Mutating an antibody Fv against a MORN motif-containing protein

The target was a MORN motif-containing protein from an Acidobacteriota bacterium.

Target sequence: MAVLTEEMIINNQYTGDGEYTWVTGKKYEGPWVNGLQDGEGKETEPEGHVYEGGFVEGERIGSYKKTFVNGVICEAVINEVGAAPINCVYSNIPENLQHLFNADGTLK

Starting Fv, numbered sequentially along each chain (H: heavy, L: light, with target residues unprefixed): VH: EVQLQQSGAELARPGASVKLSCKASGYNLTILRYQWVKQRPGQGLEWIGAILPSKGRPRYIQNFKGKATLTADKSSSTAYMQLSSLASEDSAVYYCARWGRPPPEDDKDYWGQGTSVTVSS VL: DIVMTQSPASLSMAIGEKVTIRCITSTDVDDGVNWYQQKPGEPPKLLISEGSFYGPGVPSRFSSSGYGTDFVFTIENMLSEDVADYYCLQQHYRPRTFGGGTKLEIK

Modelled complex:
Amino acid sequence: MAVLTEEMIINNQYTGDGEYTWVTGKKYEGPWVNGLQDGEGKETEPEGHVYEGGFVEGERIGSYKKTFVNGVICEAVINEVGAAPINCVYSNIPENLQHLFNADGTLK
Amino acid sequence: EVQLQQSGAELARPGASVKLSCKASGYNLTILRYQWVKQRPGQGLEWIGAILPSKGRPRYIQNFKGKATLTADKSSSTAYMQLSSLASEDSAVYYCARWGRPPPEDDKDYWGQGTSVTVSS
Amino acid sequence: DIVMTQSPASLSMAIGEKVTIRCITSTDVDDGVNWYQQKPGEPPKLLISEGSFYGPGVPSRFSSSGYGTDFVFTIENMLSEDVADYYCLQQHYRPRTFGGGTKLEIK
Repeated sequence: MAVLTEEMIINNQYTGDGEYTWVTGKKYEGPWVNGLQDGEGKETEPEGHVYEGGFVEGERIGSYKKTFVNGVICEAVINEVGAAPINCVYSNIPENLQHLFNADGTLK
Repeated sequence: EVQLQQSGAELARPGASVKLSCKASGYNLTILRYQWVKQRPGQGLEWIGAILPSKGRPRYIQNFKGKATLTADKSSSTAYMQLSSLASEDSAVYYCARWGRPPPEDDKDYWGQGTSVTVSS
Repeated sequence: DIVMTQSPASLSMAIGEKVTIRCITSTDVDDGVNWYQQKPGEPPKLLISEGSFYGPGVPSRFSSSGYGTDFVFTIENMLSEDVADYYCLQQHYRPRTFGGGTKLEIK
């Protein structure tokens, strides 16, 4: 996978697979179209949380999977480009946090 | 350096429409959206909506659906906001801005100086 | 739409005191909160962006923290030039939404 530069993204409006790390430490790995995240991608936040799912024109869409640094996983869906996720179901919950969740993985 | 030049002050009658413009000068970043923000006198900031210059896909906060219409012209590097059916509560300063998280992710915001709209009876 | 509940609405502080402003979001926005300062007659100025990254020329006495739904902005050792209105903004999801603002004054 290509390691992209800001020139490739901004000046040349890169289309293809690639990875880029922002100055904040946020990282995206996956497809780009015209310099924007577009397709199924992986986004690692500076804190270490990982999002996996769809992107259109740099905005999240469709299936949503977020893995927190403590290992907890949230699976949800985004029904409109850029909207907040809905129907969050959590899994891989450590014992000390299980009292916060229903048996089906939803928050109490 | 990117600068945003907004159109001049507007004085309008109730029920009229106005069209505000926001011209980007300097480097034209097609991956940054134009944002529009309203501020009534003595009041806080209220996001209206945004539009991507290359695709023309606007998004509005609920209160401005039907009130504001956003367009953009990539060739002139200009964004527009039309406000319709003007009423006294539409009297405000309207800012255009460009912000987001593009490479190099330097967290720069670019703000226009604002356009005052006054609706008088 | 994501509601940003910003508190307090106003705050009077003496020079040298610590200022604390909070924003609570109606849903998880990751680290996607920006903090703005606005002085009269001026457009807003970005102070701190998501991930607690400083804007250009912003002094270290400003700081922020938070993730998810609970965000805090702090000014250590308030100075007279810090008198302004302050706003949080979530920009992670559309539509973007501002907090109601905090008016900061000298006691």

All structures and effects described here are computed predictions, and none was measured in an experiment.

1. The first design combined H:Pro102 to Met with L:Tyr93 to Gln, and its predicted affinity was much lower than the starting design's. H:Pro102, in CDR-H3, had only grazed Trp22, while L:Tyr93, in CDR-L3, had rested against the target loop of Ala83, Ala84 and Pro85. The mutant could not be placed reliably on the target, and either mutation could have been responsible.

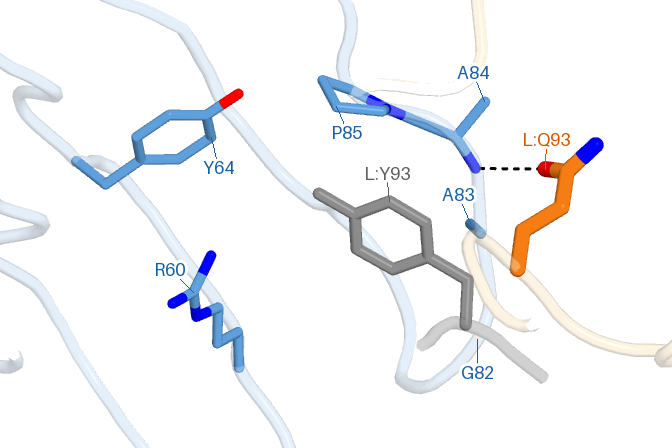
L:Tyr93 to Gln near Ala83, Ala84 and Pro85, with the old side chain in gray, the new one in orange and target residues in blue. Dashes in these pictures mark polar contacts in a single prediction; the text goes by what most predictions agree on, which may be fewer bonds.

2. On its own, L:Tyr93 to Ser also left predicted affinity far lower, again with no dependable binding pose. A broad aromatic ring suits a surface of alanine and proline, and serine was probably too small and polar to cover it. The starting design remained the best so far.

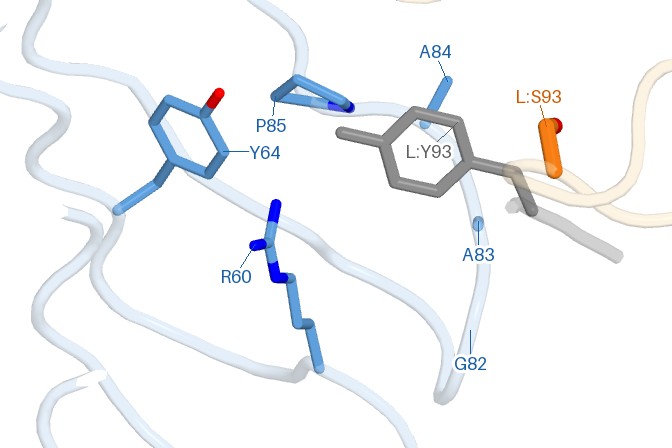
L:Tyr93 to Ser, laid onto the earlier design's pose, near Ala83, Ala84 and Pro85.

3. With H:Ile31 to Pro, predicted affinity was lower. This CDR-H1 isoleucine had packed against Gly35 and Leu36, whereas proline only brushed them and Ile10. Farther away, L:Tyr67 lost its hydrogen bond to Glu45. The shorter, rigid proline likely filled this nonpolar patch less well, and it was not kept.

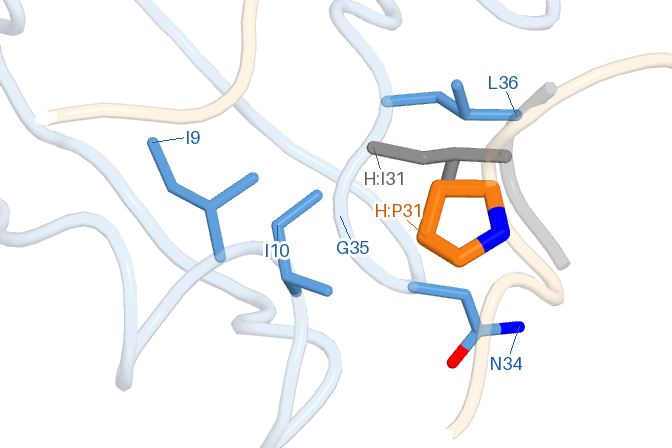
H:Ile31 to Pro beside Ile10, Gly35 and Leu36.

4. Pairing H:Leu52 to Lys with L:Tyr93 to Leu gave a much lower predicted affinity. H:Leu52, in CDR-H2, had lain against Leu36 and Glu57, and the mutant had no trustworthy pose from which to read new contacts. Losing the L:Tyr93 ring was a plausible cause, as in design 2, but the lysine's share could not be separated out.

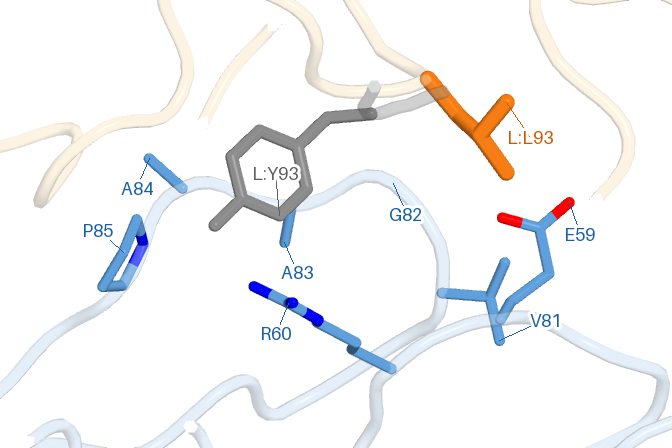
L:Tyr93 to Leu near Gly82, Ala83, Ala84 and Pro85.

5. H:Ser54 to Leu together with H:Arg101 to Gln raised predicted affinity. H:Ser54 had made no lasting contact, and the leucine reached Asn34. H:Arg101, in CDR-H3, had made a backbone hydrogen bond to Trp22 but held its positive charge close to Lys26. Glutamine instead packed against Lys26 and hydrogen-bonded to it. Added packing, relief of repulsion or both may have helped. The pair was carried forward as the best design so far.

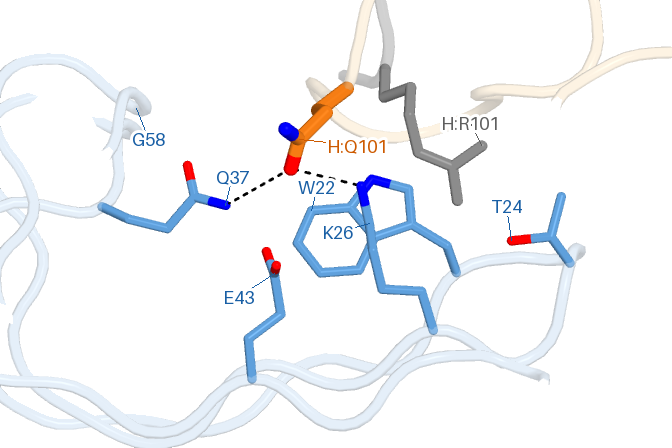
H:Arg101 to Gln near Trp22, Thr24 and Lys26.

6. After L:Phe53 to Thr, predicted affinity was far lower than for design 5. The CDR-L2 phenylalanine had leaned on Thr24, and the smaller threonine held no steady contact. The L:His92 hydrogen bond to Arg60 and the L:Arg96 salt bridge to Glu59 also disappeared, despite some new heavy-chain contacts. The ring may have helped seat the whole light chain.

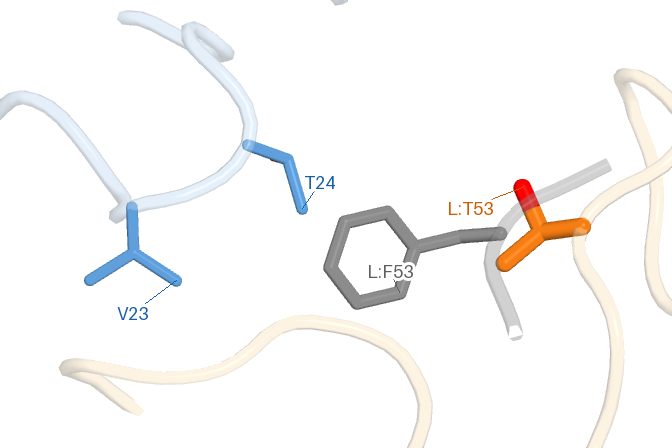
L:Phe53 to Thr next to Val23 and Thr24.

7. L:Asp30 to Gln likewise put predicted affinity far below that of the best design so far. The CDR-L1 aspartate had formed salt bridges with Arg60 and Lys66, although it sat near the like-charged Glu45. Neutral glutamine hydrogen-bonded to Tyr64 instead. The interface rearranged, with L:Asp31 pairing with Lys66 while L:His92 let go of Arg60 and L:Arg96 of Glu59. The negative charge had apparently been worth its proximity to Glu45.

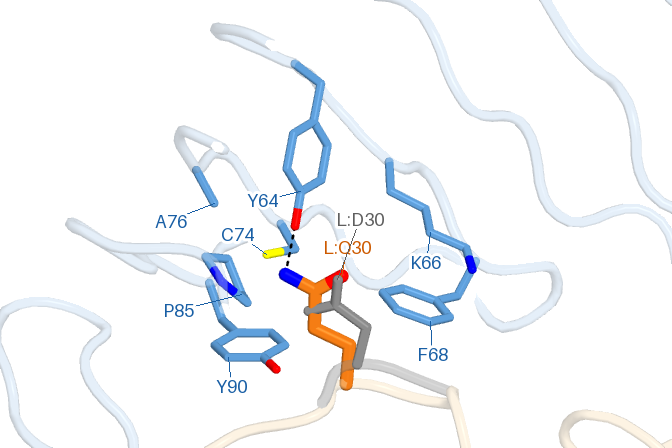
L:Asp30 to Gln, with the old binder laid onto the new pose, near Tyr64, Lys66 and Phe68.

8. Predicted affinity was lower with L:Asp30 to Glu plus L:Arg94 to Gly. Glutamate kept the salt bridge to Lys66 but not to Arg60. L:Arg94, in CDR-L3, had formed a salt bridge with Glu59 and a backbone hydrogen bond with Gly82, whereas glycine merely skimmed Gly82. L:Arg96 also lost Glu59. Each mutation removed a charge pairing, so neither could be singled out, and both were dropped.

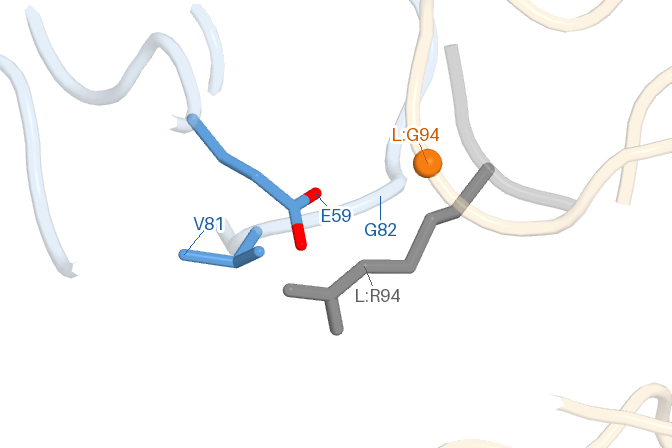
L:Arg94 to Gly near Glu59, Val81 and Gly82.

9. For H:Arg33 to Pro, predicted affinity was much lower. This CDR-H1 arginine had formed a salt bridge with Glu59 and a hydrogen bond to the backbone of Glu57. No convincing pose emerged for the mutant. Proline can provide neither interaction and might also have strained the backbone.

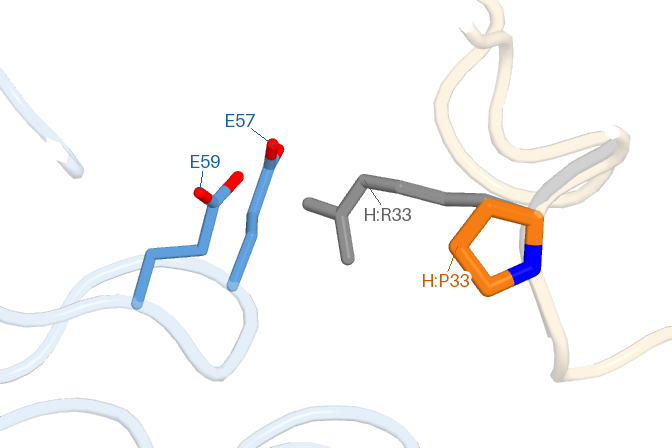
H:Arg33 to Pro, laid onto the earlier design's pose, beside Glu57 and Glu59.

10. Combining H:Ile31 to Val with L:Asp31 to Gly lowered predicted affinity sharply. The isoleucine had packed on Ile10 and Leu36 in design 5, and the shorter valine met Gly35 and Leu36 instead. L:Asp31 had lain against Glu47, close to its charge and that of Glu45, while glycine made no stable contact. L:His92 also lost its bond to Arg60. Lost packing or a looser CDR-L1 may have outweighed any relief of repulsion.

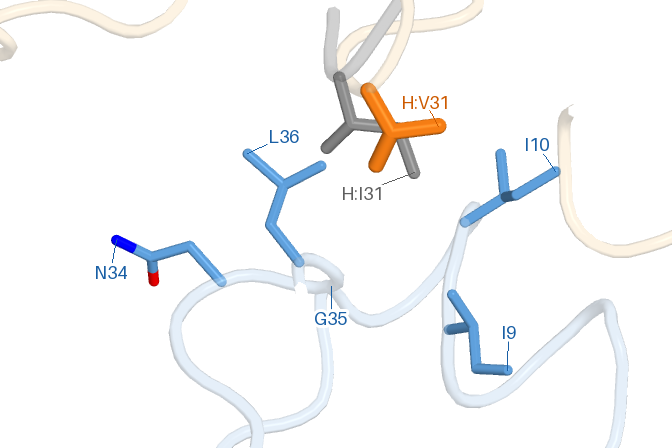
H:Ile31 to Val beside Ile10, Gly35 and Leu36.

11. H:Glu105 to Lys gave a higher predicted affinity than design 5 and became the best design so far. In design 5 this CDR-H3 glutamate had no consistent contact. Lysine only lightly touched Trp22 and Val23, and nearby H:Pro102 gained packing on Leu36. These contacts did not clearly explain the gain, though reversing the charge may have suited a target rich in acidic residues.

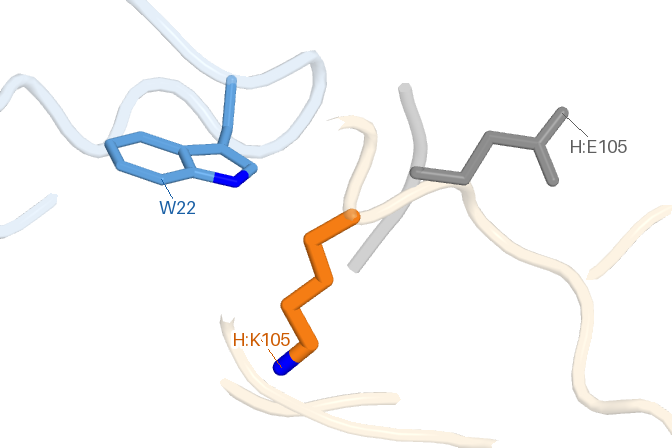
H:Glu105 to Lys near Trp22.

12. Compared with design 11, H:Arg33 to Ser had a far lower predicted affinity. Serine kept none of the arginine's contacts with Glu57 and Glu59. H:Leu52 also came off Leu36, and L:Tyr93 lost a hydrogen bond to Arg60. Since serine and proline both fared badly, the likely common cause was losing a long, positive side chain facing Glu59.

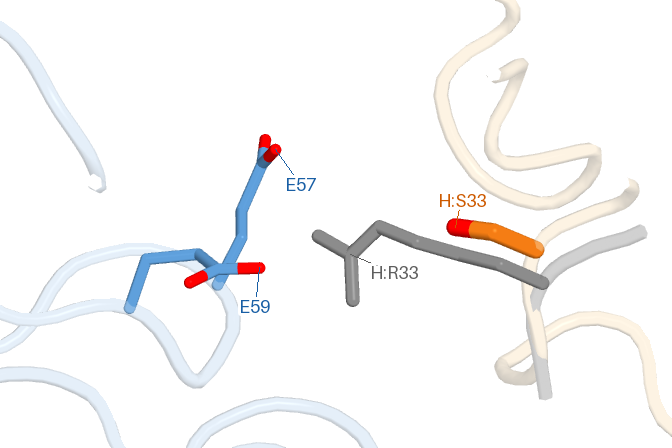
H:Arg33 to Ser beside Glu57 and Glu59.

13. Predicted affinity was again much lower with L:Asp30 to Asn, and the binding pose was uncertain. Asparagine is nearly the same shape as aspartate but cannot form its salt bridges to Arg60 and Lys66. That pointed to charge as a requirement here, since matching the size was not enough.

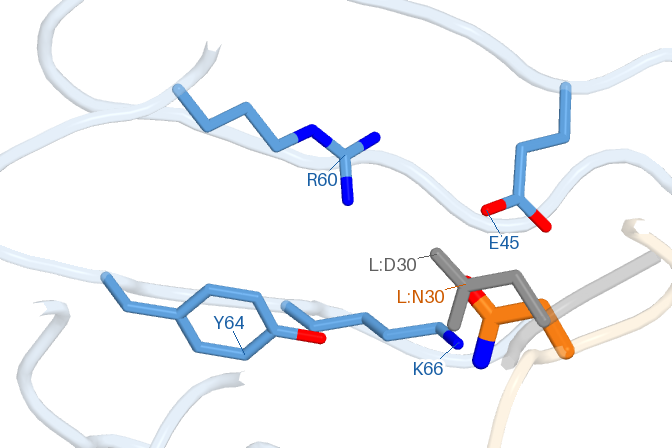
L:Asp30 to Asn, laid onto the earlier design's pose, near Glu45, Arg60 and Lys66.

14. With L:Gly51 to Ala and L:His92 to Leu, predicted affinity was higher than for design 11. L:Gly51, in CDR-L2, had grazed Glu47, and alanine extended that light touch to Thr24 and Pro46. In CDR-L3, leucine replaced the histidine's hydrogen bond to Arg60 with packing, plausibly along the arginine's hydrocarbon stem. L:Arg94 also gained a hydrogen bond to the Val81 backbone. Neither mutation was tried alone, and both were kept in the new best design so far.

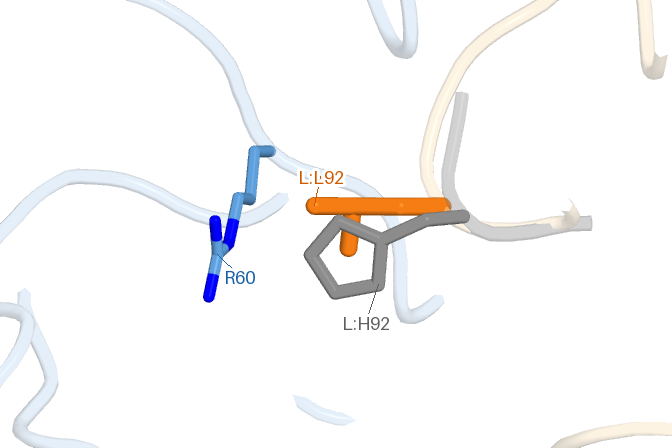
L:His92 to Leu beside Arg60.

15. L:Asp30 to Ser left predicted affinity far lower than in design 14. Serine hydrogen-bonded to Glu45 and Lys66 and removed the like-charge contact, but gave up the salt bridges to Arg60 and Lys66. L:Tyr93 lost its bond to Arg60, and L:Arg94 its bond to Val81. As with glutamine and asparagine, a neutral polar group seemed a poor substitute for the charge.

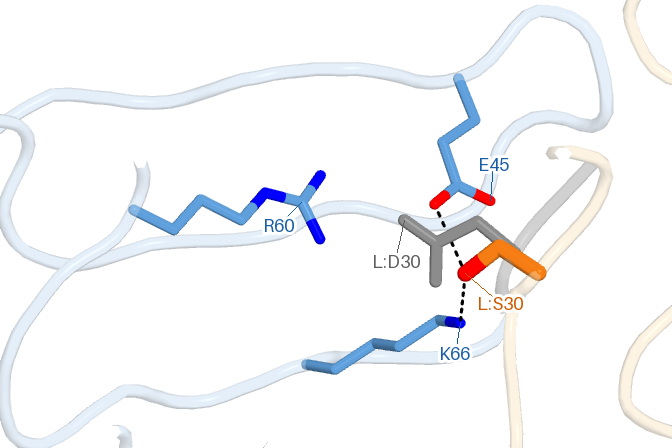
L:Asp30 to Ser near Glu45, Arg60 and Lys66.

Design 14 was the best overall, with a confidently modelled interface and a much higher predicted affinity than the start. It carried H:Ser54 to Leu, H:Arg101 to Gln, H:Glu105 to Lys, L:Gly51 to Ala and L:His92 to Leu.

Final sequence: VH: EVQLQQSGAELARPGASVKLSCKASGYNLTILRYQWVKQRPGQGLEWIGAILPLKGRPRYIQNFKGKATLTADKSSSTAYMQLSSLASEDSAVYYCARWGQPPPKDDKDYWGQGTSVTVSS VL: DIVMTQSPASLSMAIGEKVTIRCITSTDVDDGVNWYQQKPGEPPKLLISEASFYGPGVPSRFSSSGYGTDFVFTIENMLSEDVADYYCLQQLYRPRTFGGGTKLEIK

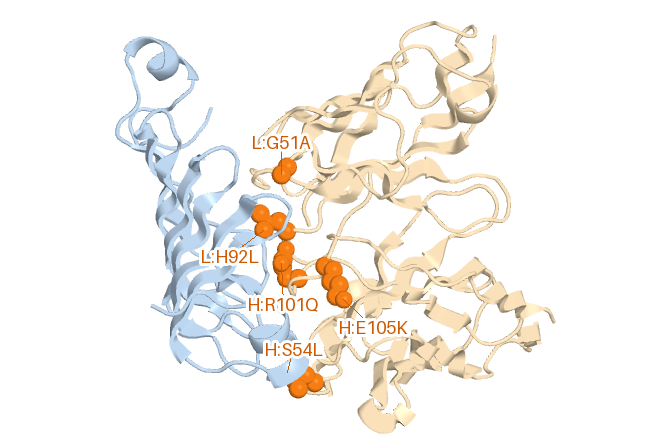
The whole final complex, with the target in pale blue, the binder in pale orange and the side chains that differ from the start as orange spheres.

Against this target, the predictions favored well-placed charge pairs, above all H:Arg33 facing Glu59 and L:Asp30 facing Arg60 and Lys66. L:Arg94 at Glu59 and the Val81 and Gly82 backbone supported these, though it was never mutated alone. They also favored aromatic rings at L:Tyr93, over Ala83 to Pro85, and at L:Phe53, over Val23 and Thr24, along with a branched nonpolar side chain at H:Ile31, against Ile10 and Leu36. The framework residue L:Tyr67 bonded to Glu45 and Lys66 but was not varied.

Predicted gains came from designs with leucine at L:92 against Arg60, alanine at L:51, leucine at H:54, neutral glutamine at H:101 and lysine at H:105. Only the lysine was isolated, and in the final model it contacted Glu6, while H:Leu54 and H:Gln101 no longer showed clear contacts. The predictions argued against neutralizing H:Arg33 or L:Asp30, replacing L:Tyr93 or L:Phe53 with small polar residues, and putting proline at H:31. Removing a like-charge contact did not pay when salt bridges went with it.